Biochemist: The target is a DUF4296 domain-containing protein from Arcicella: MRLIILLLATLLIACGSEDKPANLIEQDKMSKILADVHEAEARVNNMHLGGQDSSLLAYQRLRWKIMKQHQTDTATFRVSLKYYVTHPPAFKSMYEDVKIILENRRKAVQTVKPKVAKSDTLKKAPASQSIKQP

The starting nanobody, numbered sequentially like the target, is: EVQLLESGGGEVQPGGSLRLSCAASGFTLSDGMNSWYRQAPGKQREWVSVIFGLDFTAYAESVKGRFTISRDNAKNTLYLQMSSLRAEDTAVYYCTSLFINLNDNYEIKEYWGQGTLVTVKP

Backbone model:
Amino acid sequence: MRLIILLLATLLIACGSEDKPANLIEQDKMSKILADVHEAEARVNNMHLGGQDSSLLAYQRLRWKIMKQHQTDTATFRVSLKYYVTHPPAFKSMYEDVKIILENRRKAVQTVKPKVAKSDTLKKAPASQSIKQP
Amino acid sequence: EVQLLESGGGEVQPGGSLRLSCAASGFTLSDGMNSWYRQAPGKQREWVSVIFGLDFTAYAESVKGRFTISRDNAKNTLYLQMSSLRAEDTAVYYCTSLFINLNDNYEIKEYWGQGTLVTVKP
Repeated sequence: MRLIILLLATLLIACGSEDKPANLIEQDKMSKILADVHEAEARVNNMHLGGQDSSLLAYQRLRWKIMKQHQTDTATFRVSLKYYVTHPPAFKSMYEDVKIILENRRKAVQTVKPKVAKSDTLKKAPASQSIKQP
Repeated sequence: EVQLLESGGGEVQPGGSLRLSCAASGFTLSDGMNSWYRQAPGKQREWVSVIFGLDFTAYAESVKGRFTISRDNAKNTLYLQMSSLRAEDTAVYYCTSLFINLNDNYEIKEYWGQGTLVTVKP
């Protein structure tokens, strides 16, 4: 009974590990890299550079720096990302980690402000003060 | 409102070609990771292809060399060019986008189209 289960488990493991790259970036590190990549893409998109060459150069420079910071390269990243996107349970788990990383980074910058400050500004209608000049 | 709308499905002979389109509205496709999935009758949904960033693409082994994913950012439209079609490619094809809203609630947003049917007649 247990030998049959072990044989079935071995077959499942072989099918699940097919085409696994030798230099696979493990999920914890890959999640950190993807969080950095997503922030870099958002930064370039928010610059509204207009010129396609300028946006491309900015993105490529940021991606290259990210790869160096994580002691990897674009080729290894591409191979690793292909592995994850072809394994949906691992891919979804990895992106939950990416979400957590990005949420924590936003909290650390303390940029999460409710719009209350703008509401308070709207309540102070100070423009109604007449200067009595003309 | 967010919407992904697939089109271009239909019936085709073995060895034929089709081009699927997925028009996005309410968000920018290039801000996300965009994929095609398919589901054959009675089978689990399977990944077909992905485009991410400016120059990353990847394909399931079963379609590599026959299918090409692309994106037209000016039209905010994702494409899947399918050639050398086989009976095993018969499925409903779904356009998807994985988007992380960094400017709001930091949620992962996974958008799906309603699907377009591709039938390869034997």

Structural biologist: All structures and binding effects here are computed predictions that experiments would have to confirm.

Biochemist: What does the first step, F52W in the binder's CDR2, do?

Structural biologist: It is predicted to be harmless but no help, so F52 stays. Phenylalanine touches target L34, V37, H38, E41, F77 and L81. The bulkier tryptophan keeps only L34 and L81 in a shifted pose, so contacts don't explain the tie.

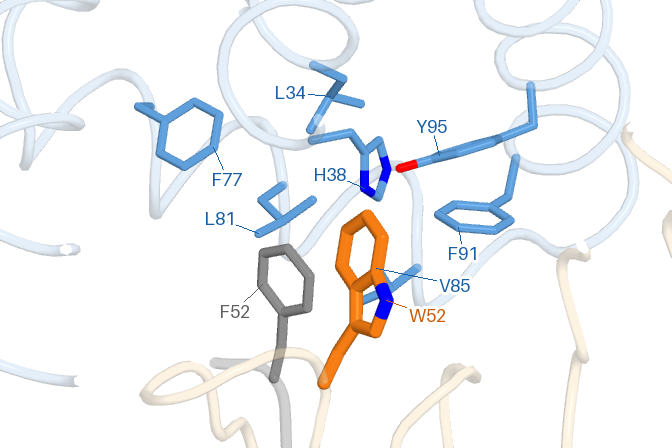
F52W near target L34 and L81, with the old side chain gray, the new one orange and target residues blue. Each close-up shows one of several predicted models, with close polar atoms joined by dashes; only those that persist from model to model count as bonds in the text.

Biochemist: And F99Y, in CDR3?

Structural biologist: Predicted binding hardly changes, and the mutation is dropped. Neither ring makes lasting contact with the target.

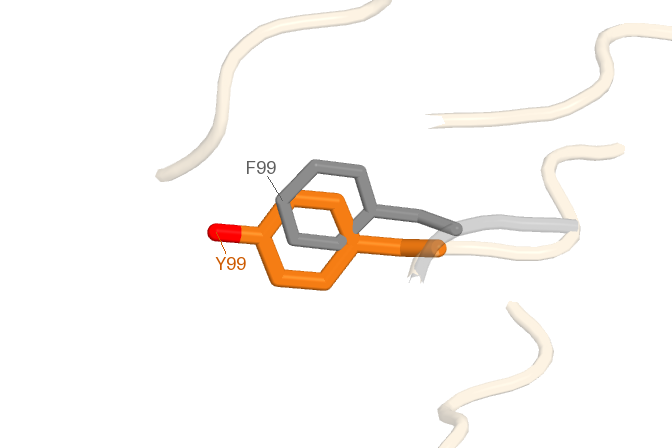
F99Y, with no target residue close enough to draw.

Biochemist: What about D55V, in CDR2?

Structural biologist: It is predicted to boost binding greatly and becomes the current lead. Aspartate has a salt bridge to target R63 and a backbone hydrogen bond to R78, whereas valine only grazes R63. Binder Y59 gains a backbone hydrogen bond to target K82. Perhaps stripping water from the aspartate costs more than its salt bridge repays.

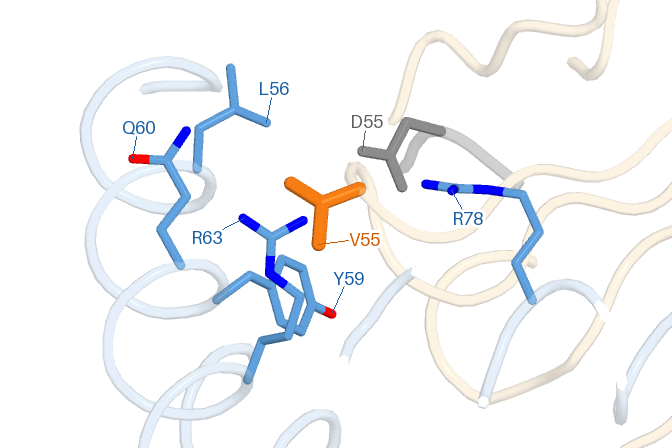
D55V near target R63 and R78.

Biochemist: How does F99G fare?

Structural biologist: The calculation disfavors it. Neither residue holds on to the target, but the pose moves and binder M33 trades target L81 and Y95 for V85. Since tyrosine is tolerated, a ring here may brace CDR3 in a way flexible glycine cannot.

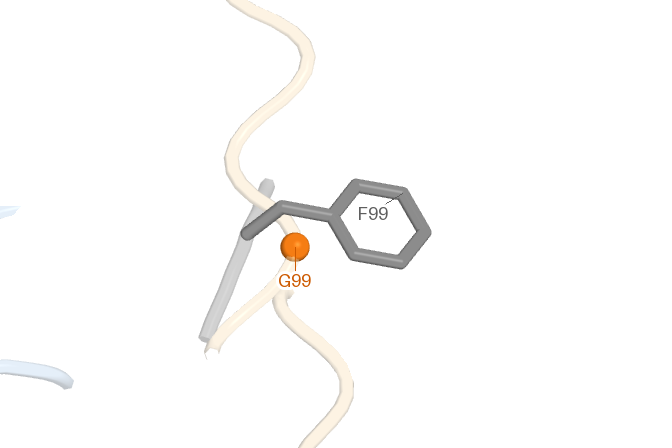
F99G, with the old binder overlaid on the new pose and no target residue nearby.

Biochemist: Next door, what does I100L do?

Structural biologist: It is predicted to diminish binding. Isoleucine rests against target H38, Y95 and L102; leucine loses L102, and the binder shifts. The two are the same size, so where the side chain branches probably matters.

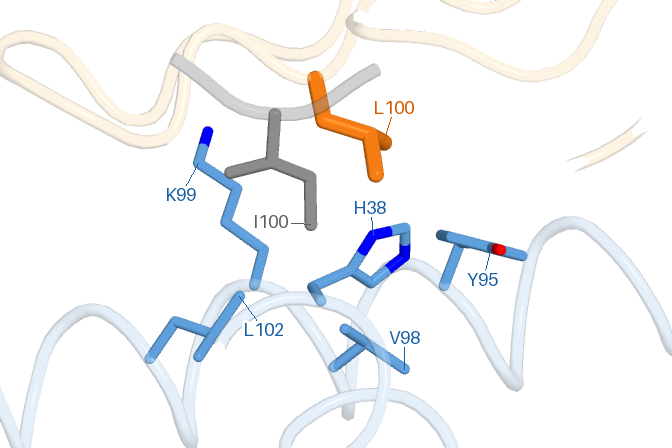
I100L near target H38, Y95 and L102.

Biochemist: Suppose I100L comes with S30G, in CDR1?

Structural biologist: That is a poorer predicted binder than the current lead. Glycine gives up serine's hydrogen bond to target N45. Leucine keeps target Y95 but exchanges H38 and L102 for F91 and a backbone hydrogen bond to K99. I100L is already disfavored alone, so glycine's share is unclear.

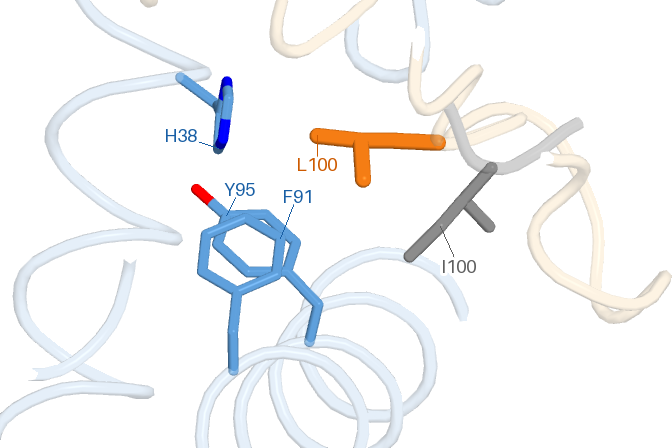
I100L near target H38, F91 and Y95, with the old binder overlaid on the new pose.

Biochemist: What happens with V55G?

Structural biologist: The calculation favors it, making it the current lead. Valine brushes target R63, and glycine brushes both R63 and Y59. Binder L54 gains a backbone hydrogen bond to target R63, while binder T57 loses one to R78. Glycine's flexibility may let CDR2 settle against the helix.

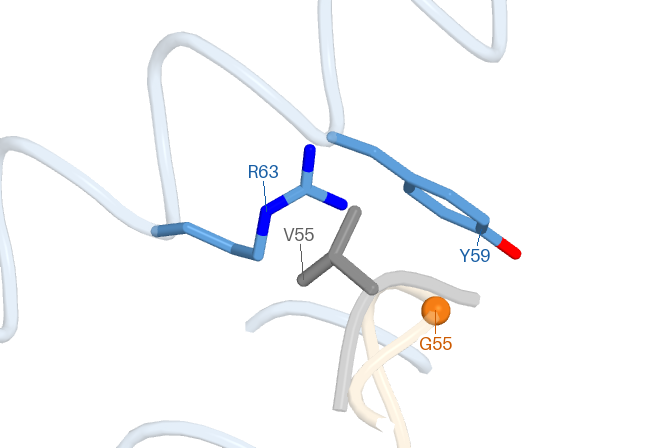
V55G near target Y59 and R63, with the old binder overlaid on the new pose.

Biochemist: How about S30Q with I100W?

Structural biologist: The pair is predicted to be very harmful. Glutamine retains serine's contacts with target E41 and N45 and adds a hydrogen bond to E41. Tryptophan keeps target H38 and Y95 but loses L102, as does binder Y106. The large ring may crowd CDR3, though neither mutation is isolated.

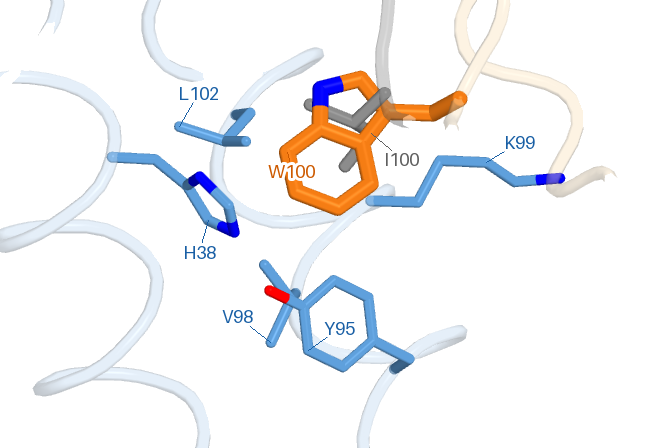
I100W near target H38, Y95 and L102.

Biochemist: And N103G, further along CDR3?

Structural biologist: It is disfavored by the calculation. The backbone hydrogen bond to target R106 survives, but the pose changes and binder R71 loses its salt bridge to target E41. Here glycine may loosen the loop too much.

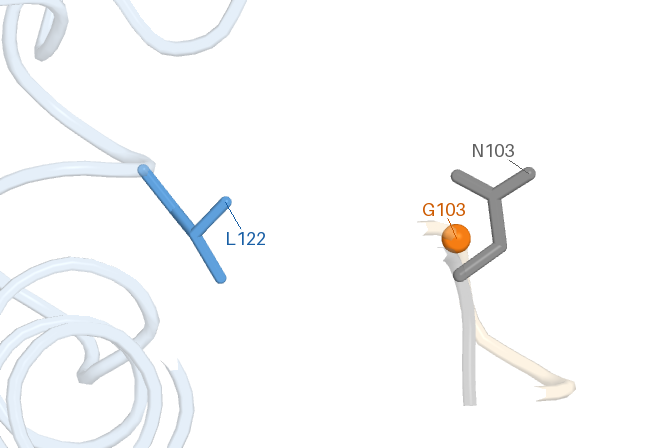
N103G near target L122.

Biochemist: What does I100Y give?

Structural biologist: A poorer predicted binder. Tyrosine keeps target Y95 and L102, leaves H38, and lies against K99, hydrogen bonding to its backbone. Binder D104 loses a backbone hydrogen bond to target R106. Again, isoleucine's shape seems to fit better.

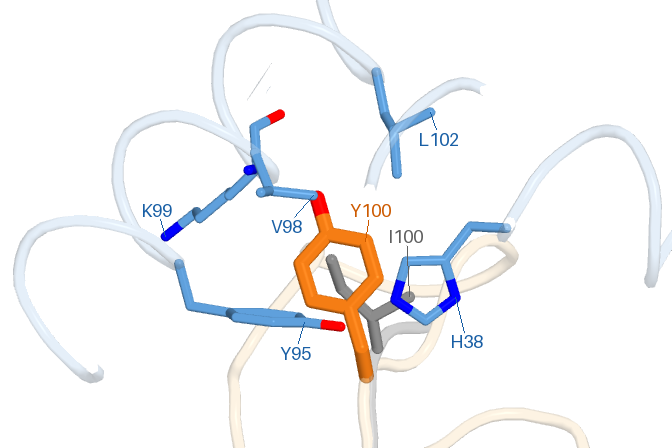
I100Y near target Y95, K99 and L102.

Biochemist: And Y59L, in the binder's CDR2?

Structural biologist: The calculation is indifferent, so the current lead stands. Tyrosine skims target K82, while leucine forms a backbone hydrogen bond to it, which needs no particular side chain.

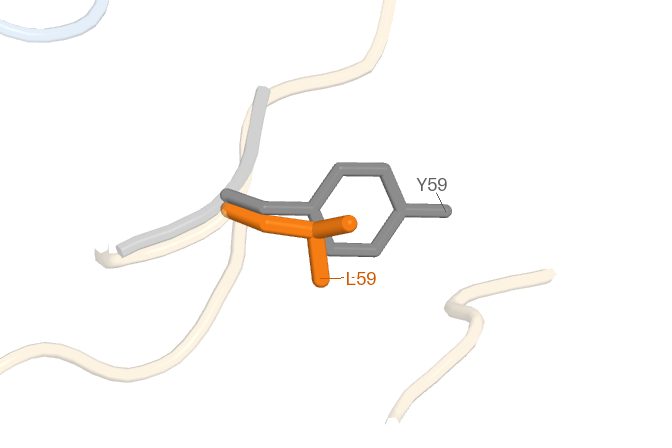
Y59L, with no target residue close enough to draw.

Biochemist: What comes of F52A together with L98F, in CDR3?

Structural biologist: This step is predicted to be helpful, and both mutations join the current lead. Alanine gives up target L34, V37, H38 and F77 and just reaches L81. F98 keeps leucine's contacts with target F91 and Y95 and adds K92. Binder M33 gains target L34, and binder I100 gains V98 and K99. Redistributing bulk may seat the hydrophobic surfaces better, but neither mutation can be credited alone.

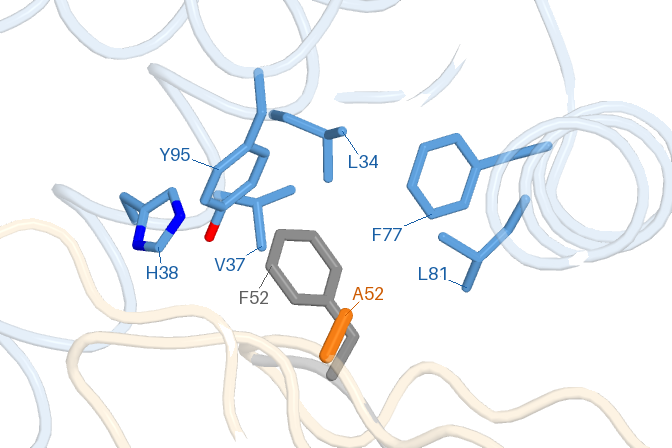
F52A near target L34, V37, H38, F77 and L81.

Biochemist: What about L54I, in CDR2?

Structural biologist: It is predicted to be neutral and isn't kept. Both residues nestle among target V37, A40, E41, Y59, L62 and R63 with the same backbone hydrogen bonds, suggesting this site accepts either shape.

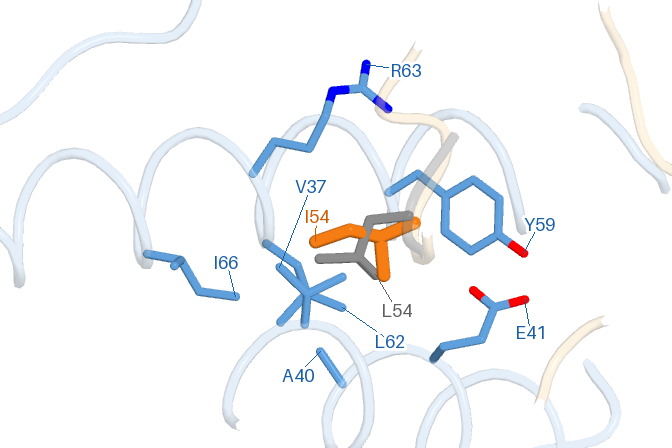
L54I among target V37, A40, E41, Y59, L62 and R63.

Biochemist: And Y59A with Y106E, in CDR2 and CDR3?

Structural biologist: Predicted binding stays about level, so neither carries forward. Alanine loses the backbone hydrogen bond to target K82. Y106 lies against target K99, L102, E103 and R106 and hydrogen bonds to R106, whereas glutamate makes only a backbone hydrogen bond to K99. New backbone hydrogen bonds from binder M33 and T57 may compensate.

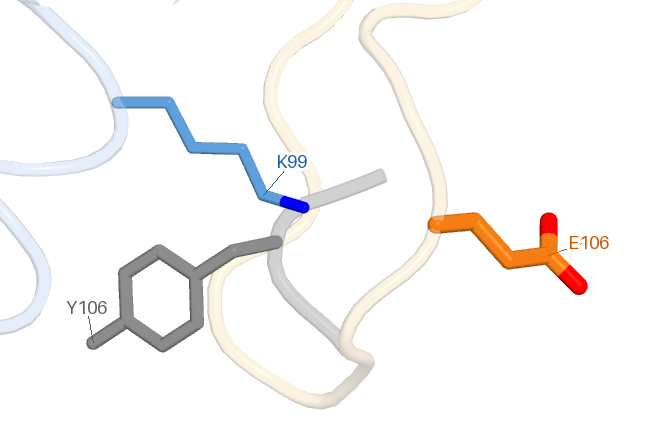
Y106E near target K99, with the old binder overlaid on the new pose.

Biochemist: How do S30L and G53H fare together?

Structural biologist: They are predicted to diminish binding sharply. Leucine touches target E41 and N45 but cannot supply serine's hydrogen bond. Histidine presses against target V37, H38 and E41, where glycine made little contact, and binder N73 loses its hydrogen bond to E41. Crowding, lost polar bonds or both could be responsible.

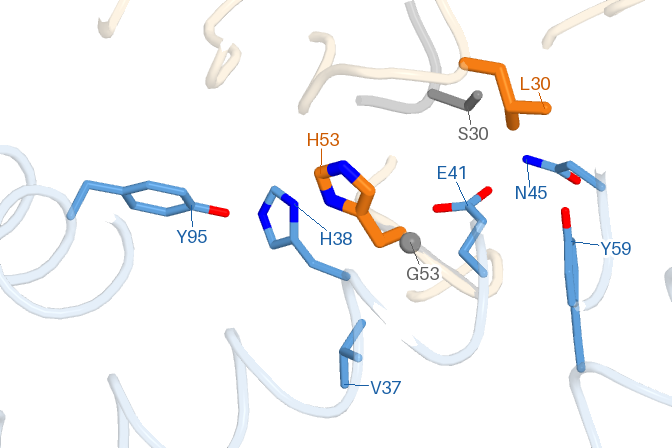
S30L and G53H near target V37, H38, E41 and N45.

Biochemist: Which design comes out best overall?

Structural biologist: The one carrying F52A, D55G and L98F, a far better predicted binder than the start: EVQLLESGGGEVQPGGSLRLSCAASGFTLSDGMNSWYRQAPGKQREWVSVIAGLGFTAYAESVKGRFTISRDNAKNTLYLQMSSLRAEDTAVYYCTSFFINLNDNYEIKEYWGQGTLVTVKP

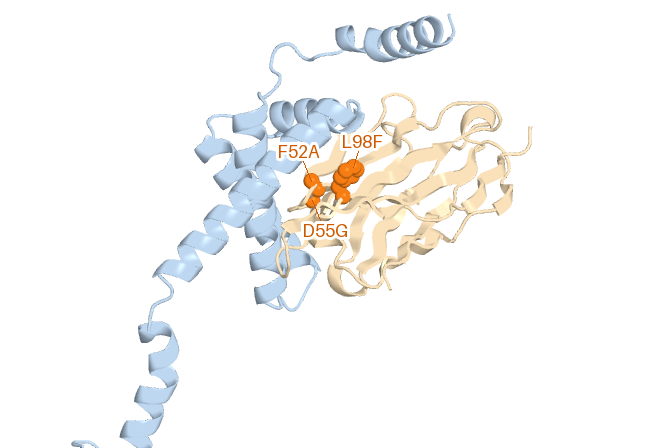
The final complex, with the target pale blue, the binder pale orange and side chains that differ from the start as orange spheres.

Biochemist: So what does this target want from a binder?

Structural biologist: The predictions favor hydrophobic side chains spread across its helices. Binder M33, F98, I100 and I108 surround target Y95; binder W47 and V50 cover target V85; and binder L54 and F56 meet target V37 and R63. Polar residues add anchors, with binder S30, R71 and N73 engaging the target's E41 and N45 patch, and binder E61 pairing with target K82.

On the binder, they favor glycine over valine or aspartate at 55, alanine at 52 paired with phenylalanine at 98, an aromatic at 99 and isoleucine at 100. Position 54 accepts leucine or isoleucine, and 59 is tolerant. They argue against glycine at 99 or 103, against leucine or aromatics at 100, and, less certainly because those mutations come in pairs, against replacing S30 or enlarging G53.